Researcher: The target is the bacterial UPF0235 protein Thena_0803: MDYKIELKVTPNAKKESIEIKDGKIYCKVSAPPEDGKANRRVIELISEFFDCKRKDVEIFSGEKSKNKILLIKSENIFKKIKGWEQ

The starting binder is a nanobody: QVQLVESGGGSVQAGGSLRLSCAASGSIDSFSFMAWFRQAPGKGREGVAVILGNGLYADAVKGRFTISQDNAKNTLYLQMNSLKPEDTAMYYCAALRSSLDVGRGPRYKNEAYWGQGTQVTVSS

Predicted structure:
């Protein structure tokens, strides 16, 4: 099952993070935006956040934009959002 | 610190519609995931819908249920159309405050908040 998730990316950040605000995901990466470097790091952090493999996360649209849509392949997104069962 | 109160549950015939509301109070700010879960008698709690930019849905409700949130926003909604007897459950509003800080290795901060639930009963 494929989920489309909107996020905003900040490249060249001093600290890397993922934060949720107003139902949107904000991802800060230290990598620069050029040559797909920020995009690759975004995929790494998002896959860790959703506890899935990097191959299961891809940029669906907005490859050259700070505002992106990711495609996440998962059977159940609710199982992948850590903390709901705690 | 965060309180969630669901409303809008009730009894309805199959094919009918209900609209659930969840009012949030306290310090739930716009940094959280908000979602609907449900639990039928004798079953585990299961995810129904979550807002992450747009609505994401469990297969069982896709095309019939719509999650939305008021932009001013301490209120989450679930519009439930074409209801079926198998939708009978206690429906819970949930919010998750979650972040990842990657400084010296990953540091998750996860706090989950649940309402008391509102009963939805769909008769054939």
């Amino acid at each position: 099952m494929d989920y489309k998730i909107e996020l905003k990316v900040t490249p060249n950040a001093k600290k890397e993070s993922i934060e949720i605000k107003d139902g949107k995901i904000y991802c800060k990466v230290s990598a620069p935006p050029e040559d797909g470097k920020a995009n690759r790091r975004v995929i790494e952090l998002i896959s860790e956040f959703f506890d899935c493999k990097r191959k299961d996360v891809e940029i669906f649209s907005g490859e050259k934009s700070k505002n992106k849509i990711l495609l996440i392949k998962s059977e159940n997104i609710f199982k992948k959002i850590k903390g709901w069962e705690q | 610190q965060v309180q969630l109160v669901e409303s809008g549950g009730g009894s309805v015939q199959a094919g009918g519609s209900l609209r659930l509301s969840c009012a949030a109070s306290g310090s739930i700010d716009s940094f959280s995931f908000m979602a609907w879960f449900r639990q039928a008698p004798g079953k585990g709690r299961e995810g129904v819908a979550v807002i992450l930019g747009n609505g994401l849905y469990a297969d069982a409700v896709k095309g019939r249920f719509t999650i939305s949130q008021d932009n001013a926003k301490n209120t989450l909604y679930l519009q439930m159309n074409s209801l079926k007897p198998e939708d009978t459950a206690m429906y819970y509003c949930a919010a998750l405050r979650s972040s990842l800080d990657v400084g010296r290795g990953p540091r998750y901060k996860n706090e989950a908040y649940w309402g008391q639930g509102t009963q939805v009963t769909v008769s054939s």

Where do they meet?

Modeller: The structures and binding effects here are all computed, with nothing measured. Numbering runs sequentially along each chain rather than by an antibody scheme. The binder's CDR3 makes backbone hydrogen bonds to target strand residues E16 and I18 and covers helix residues L45, E48 and F49. CDR1 meets target I20, and CDR2 reaches target Y3, I5, I77 and F78. Binder F33, A35, F37, A94, L96 and W114 surround W84, in a target loop.

Researcher: Take F31→L + A58→I + Y108→N. Binder F31 grazes target I20 to D22, A58 grazes target F78, and Y108 rests on target F49 while hydrogen-bonding to the E48 backbone. Does binding rise?

Modeller: No, predicted binding falls, so the starting design remains the reference, our best so far. I58 settles against target F78, but N108 hardly reaches the helix. The pose shifts, and binder V102 loses its strand hydrogen bond. Removing the ring at 108 may contribute, though the swaps can't be separated.

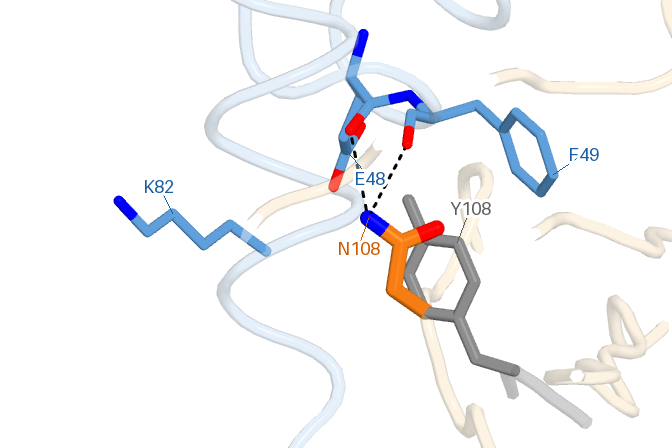
Y108→N beside target E48, F49 and K82, with the old side chain gray, the new one orange and target residues blue. Here and below, any dashes link polar atoms that lie close in one sampled model; some don't hold up in repeat predictions, and the text doesn't count them.

Researcher: In CDR3, N110 brushes target K82 and G83. How is binding affected by N110→L?

Modeller: Negatively, in the prediction. The mutant has no reliable pose, so contacts can't explain why.

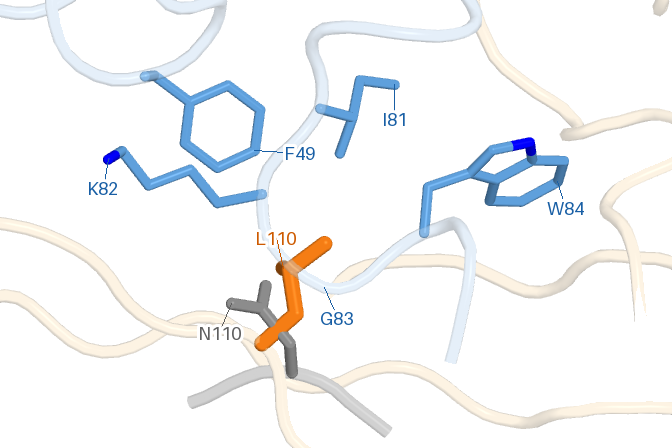
N110→L with target F49 and I81 through W84.

Researcher: Binder S98, also in CDR3, lies against target F49. Does S98→F gain or lose affinity?

Modeller: It loses predicted affinity. F98 still meets F49, but binder Y108 loses its hydrogen bond to target E48. A second ring may crowd this part of the helix.

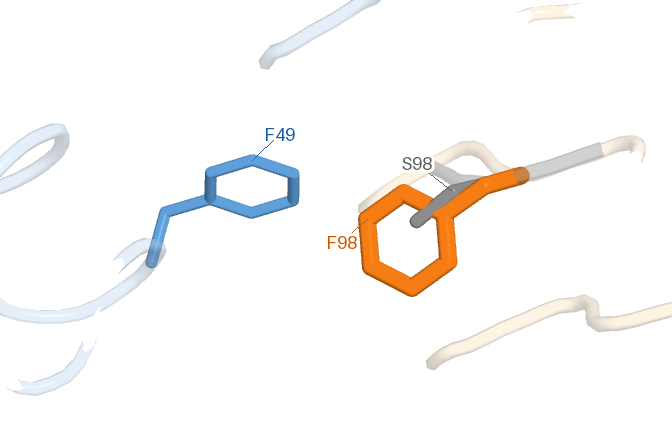
S98→F beside target F49.

Researcher: Is F31→N + F33→V + Y108→L favourable? In CDR1, F31 is peripheral, while F33 contacts target I20, I81 and W84. Y108 holds target E48 and F49.

Modeller: No, it is predicted to be unfavourable. N31 only skims the target, and V33 keeps just I20. L108 touches target F49 and W84 without the hydrogen bond. Valine may be too short to reach the target loop, but no swap is isolated.

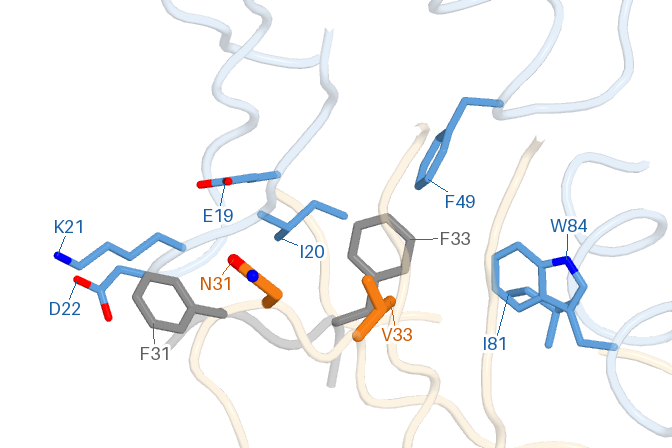
F33→V and F31→N with target E19 through D22, I81 and W84.

Researcher: Does binding rise after F31→Q alone, given the ring's faint contact with target I20, K21 and D22?

Modeller: No, computed binding falls. No dependable pose emerges, so the cause is unclear. A residue with little contact isn't necessarily free to change.

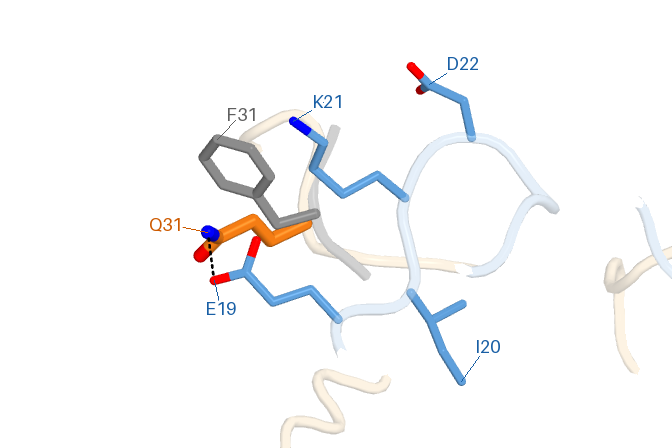
F31→Q near target E19, I20, K21 and D22.

Researcher: Back at binder N110, on the edge of target K82 and G83, how does N110→M affect binding?

Modeller: Negatively, as modelled. M110 reaches target F49, but binder L100 and V102 lose their strand hydrogen bonds, and Y108 loses its bond to the helix. A larger hydrophobic side chain here may pull CDR3 out of position.

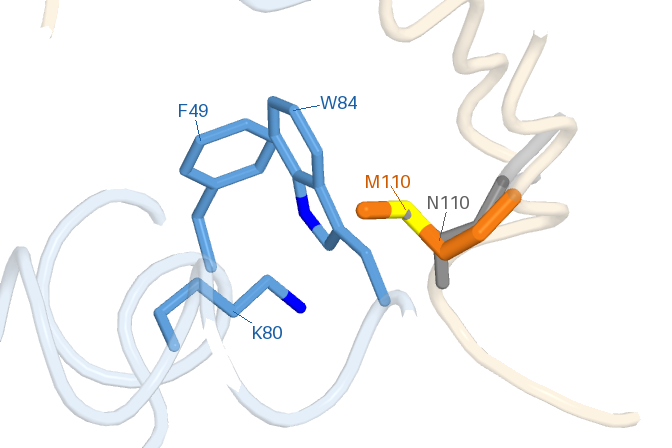
N110→M with target F49, K80 and W84, the old binder laid onto the new pose.

Researcher: Does K109→H + N110→S gain or lose affinity? Binder K109 has no lasting target contact, and N110 has only that light touch on the loop.

Modeller: It gains predicted affinity and becomes the reference. H109 has no stable partner either, and S110 just brushes target G83, so the contacts don't explain the gain. A small polar residue may suit 110 better than leucine or methionine, but H109 could be responsible.

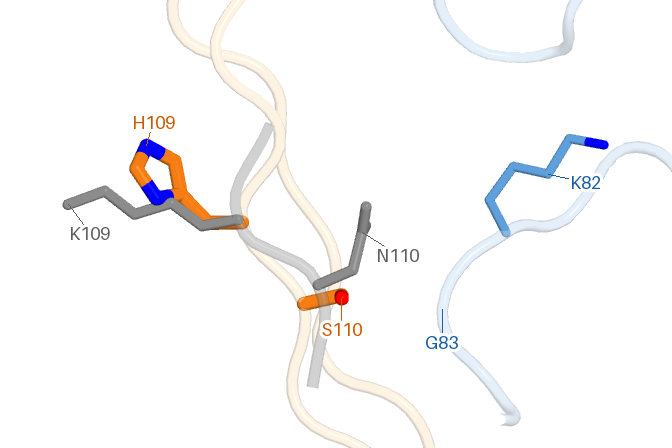
N110→S and K109→H near target K82 and G83.

Researcher: In this reference, binder S32 touches target I20 and hydrogen-bonds to its backbone, L56 contacts target Y3 and I77, and S98 skims target E19, I20, F49 and K82. Is S32→P + L56→I + S98→K favourable?

Modeller: No, the prediction is strongly unfavourable. P32 cannot donate the hydrogen bond, and I56 keeps only Y3. K98 meets target F49 and W84, while binder L100, P106 and Y108 lose helix contacts. Bulk at 98 may again disturb CDR3, though all three swaps could contribute.

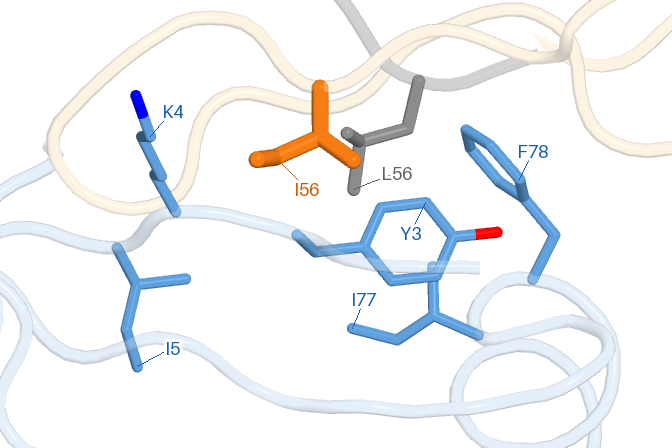
L56→I with target Y3, I5, I77 and F78.

Researcher: A35, in CDR1, sits against target W84. Does binding rise after A35→F?

Modeller: No, predicted binding falls sharply. F35 touches target I81 and W84, but the pose moves, separating binder F33 from I81 and binder A94 from W84. Alanine probably leaves room that the tryptophan needs.

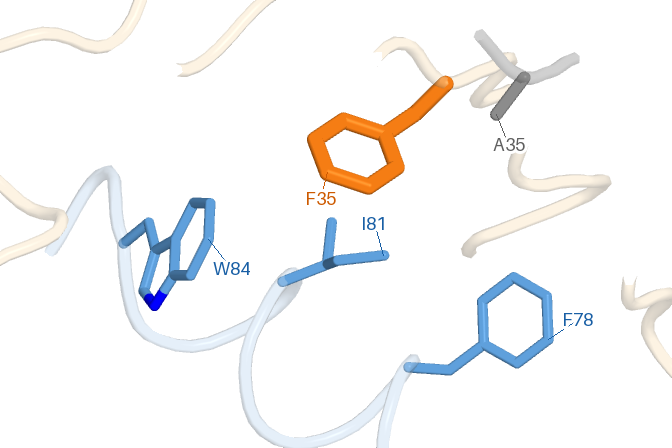
A35→F with target F78, I81 and W84.

Researcher: L96, in CDR3, contacts target G83 and W84. How is binding affected by L96→F?

Modeller: Very negatively, in the model. F96 contacts target I81 and W84, while binder A35 and A94 both lose W84. The larger ring seems to keep the tryptophan from seating in its pocket.

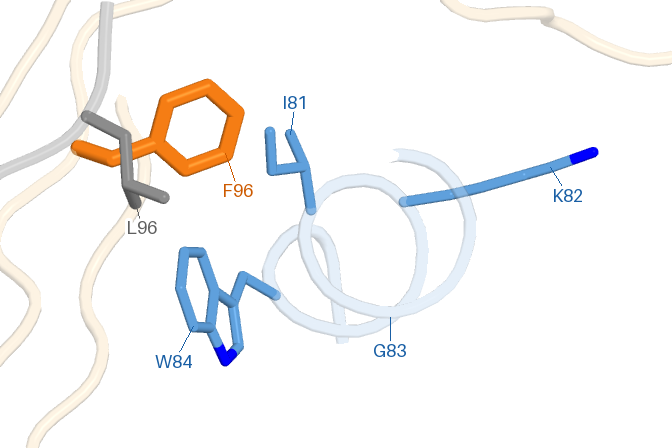
L96→F beside target I81 through W84.

Researcher: Does S32→E gain or lose affinity? It replaces the CDR1 serine bonded to target I20's backbone.

Modeller: It loses a great deal of predicted affinity. E32 scarcely meets I20, and binder D29, Y108 and W114 lose hydrogen bonds to the target. Charged glutamate can't replace serine as a donor, and its length may unsettle a close fit.

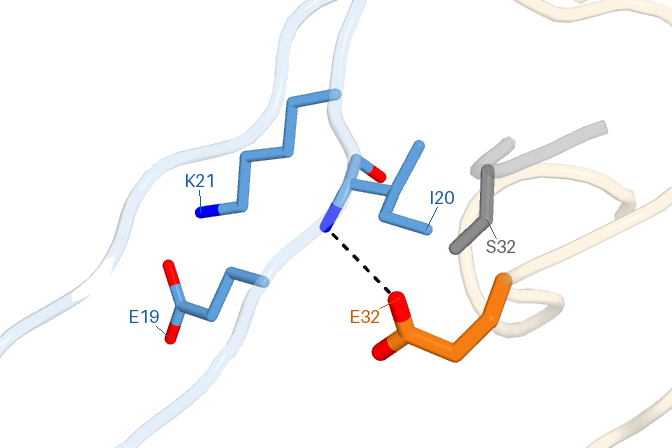
S32→E near target E19, I20 and K21.

Researcher: Binder F33 spans target I20, I81 and W84. Is F33→I favourable?

Modeller: It is predicted to be about neutral, so the reference stands. I33 keeps I20 and W84 but loses I81. CDR1 trades contacts: S30 replaces D29 in bonding to target D22, F31 gains target K21, and S32 releases target I20. Those gains and losses may cancel.

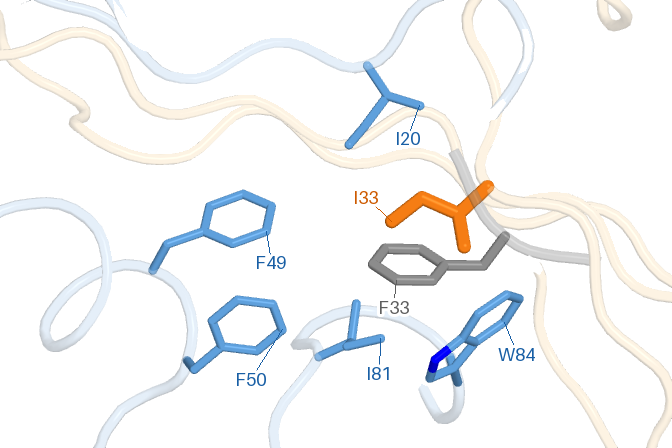
F33→I among target I20, F49, I81 and W84.

Researcher: Does binding rise after F31→N + S32→F + L52→F? Binder F31 grazes target I20 to D22, S32 bonds to target I20, and L52, in CDR2, contacts target I5, G23 and F50.

Modeller: No, computed binding falls steeply. N31 meets target K21 and F52 adds target I20 and I25, but F32 has no lasting contact. Binder A112 loses its contact with target W84, and W114 its hydrogen bond there. Losing serine is a plausible cause, given the other mutants at 32, but isn't isolated here.

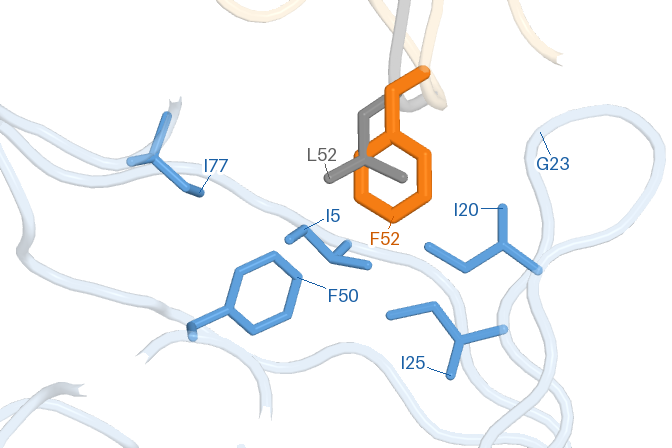
L52→F with target I5, I20, G23, I25 and F50.

Researcher: D29, in CDR1, lies against target D22, their backbones hydrogen-bonded. How does D29→R affect binding?

Modeller: Positively, by prediction, and this mutant becomes the reference. R29 keeps both contacts and adds a salt bridge to D22. Replacing a like charge with an opposite one probably explains the gain.

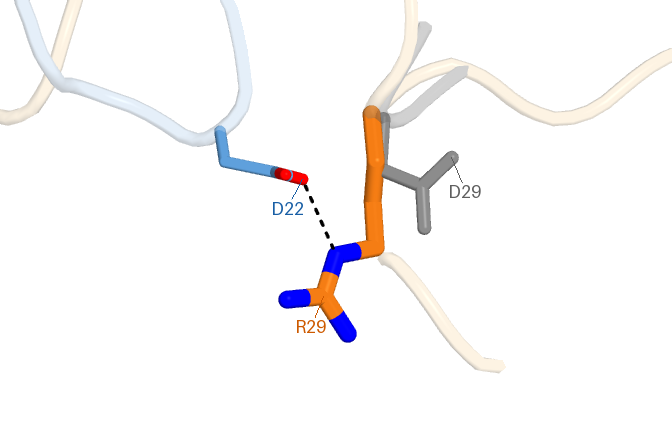
D29→R beside target D22.

Researcher: A112, in CDR3, touches target W84. Does A112→L gain or lose affinity?

Modeller: Neither, as modelled, so alanine stays. L112 keeps W84 and adds target Q86, but binder W114 loses both its packing and its hydrogen bond with W84. That looks like an even exchange.

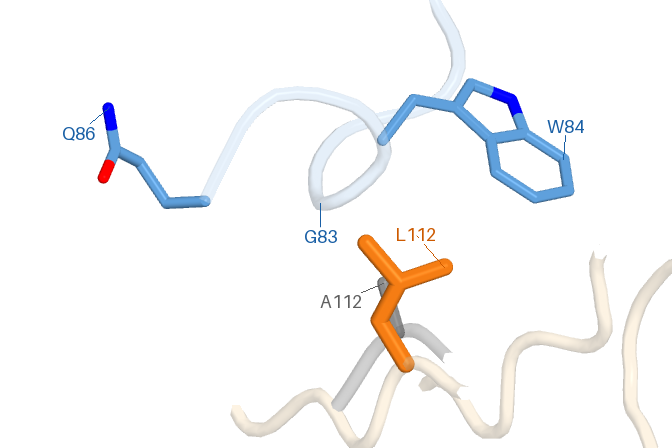
A112→L with target G83, W84 and Q86.

Researcher: Is N54→R + S98→A + Y108→F favourable? Binder N54's backbone bonds to target Y3, S98 skims target E19, I20 and F49, and Y108 rests on target F49 while bonding to E48.

Modeller: Yes, it is predicted to be favourable, and all three swaps enter the reference. R54 forms a salt bridge with target E6, A98 nestles against target F49, and F108 contacts target F49 and K82. Binder G53 gains a backbone bond to target G23, while R29 and L52 lose theirs. Charge pairing and a closer nonpolar fit may both help, though neither is isolated. The tyrosine hydroxyl appears dispensable in this combination.

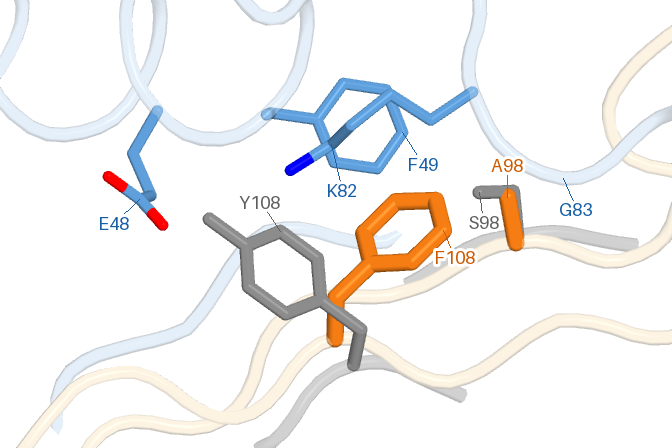
Y108→F and S98→A with target E48, F49, K82 and G83.

Researcher: Binder L100 pairs with target I18's backbone and touches I18, L45 and E48. Does binding rise after L100→R?

Modeller: No, predicted binding drops heavily. R100 keeps the backbone bond and forms a salt bridge with E48, but loses leucine's packing, and binder P106 leaves E48. An added charge pair apparently can't repay the lost hydrophobic fit between strand and helix.

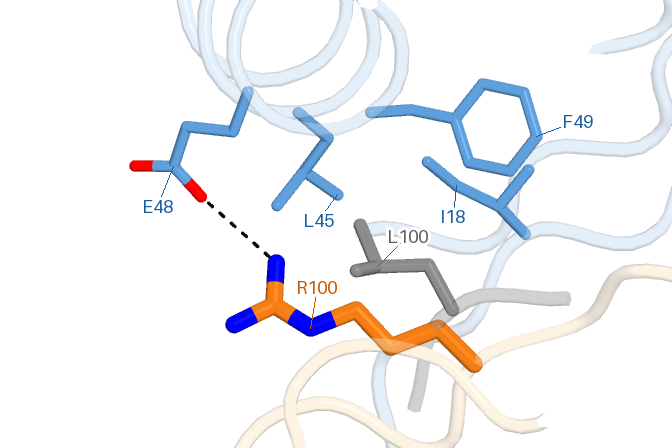
L100→R among target I18, L45, E48 and F49.

Researcher: Binder F33 now touches target F49 as well as I20, I81 and W84. How does F33→I affect binding in this reference?

Modeller: Negatively, in this prediction. I33 retains only I20 and W84, although binder S32 gains contact with target K21 and binder R45 bonds to target K82. The swap was neutral earlier, and may cost more now that the ring also reaches F49.

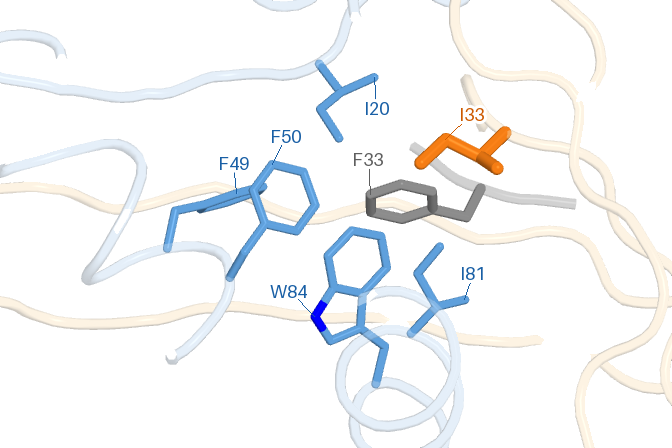
F33→I with target I20, F49, F50, I81 and W84.

Researcher: Which design is best overall?

Modeller: The one carrying D29→R + N54→R + S98→A + Y108→F + K109→H + N110→S. Its predicted binding is far better than the starting design's, and its interface is modelled with confidence.

Its sequence is: QVQLVESGGGSVQAGGSLRLSCAASGSIRSFSFMAWFRQAPGKGREGVAVILGRGLYADAVKGRFTISQDNAKNTLYLQMNSLKPEDTAMYYCAALRASLDVGRGPRFHSEAYWGQGTQVTVSS

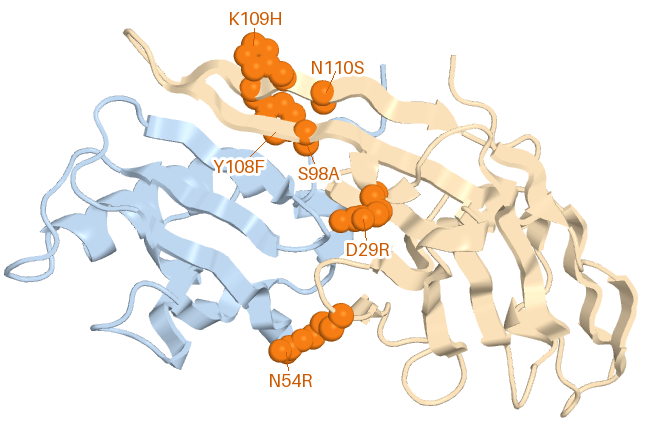
The final complex, with the target pale blue, the binder pale orange and side chains that differ from the start as orange spheres.

Researcher: What does this target want from a binder?

Modeller: The predictions favour a hydrophobic pocket with room for target W84: small residues at binder 35 and 94, leucine at 96, and aromatics at 33, 37 and 114. They favour backbone pairing of binder 100 and 102 with target I18 and E16, with leucine at 100 reaching the helix. Beside target F49, the preferred combination is a small residue at binder 98 and a ring at 108.

At the edges, they favour keeping binder F31 and S32 and placing arginine opposite acidic residues, most clearly at 29, facing target D22, and possibly at 54, facing target E6. They disfavour added bulk at binder 32, 35, 96 and 98, large hydrophobic residues at 110, and trading the packing at 100 for a salt bridge.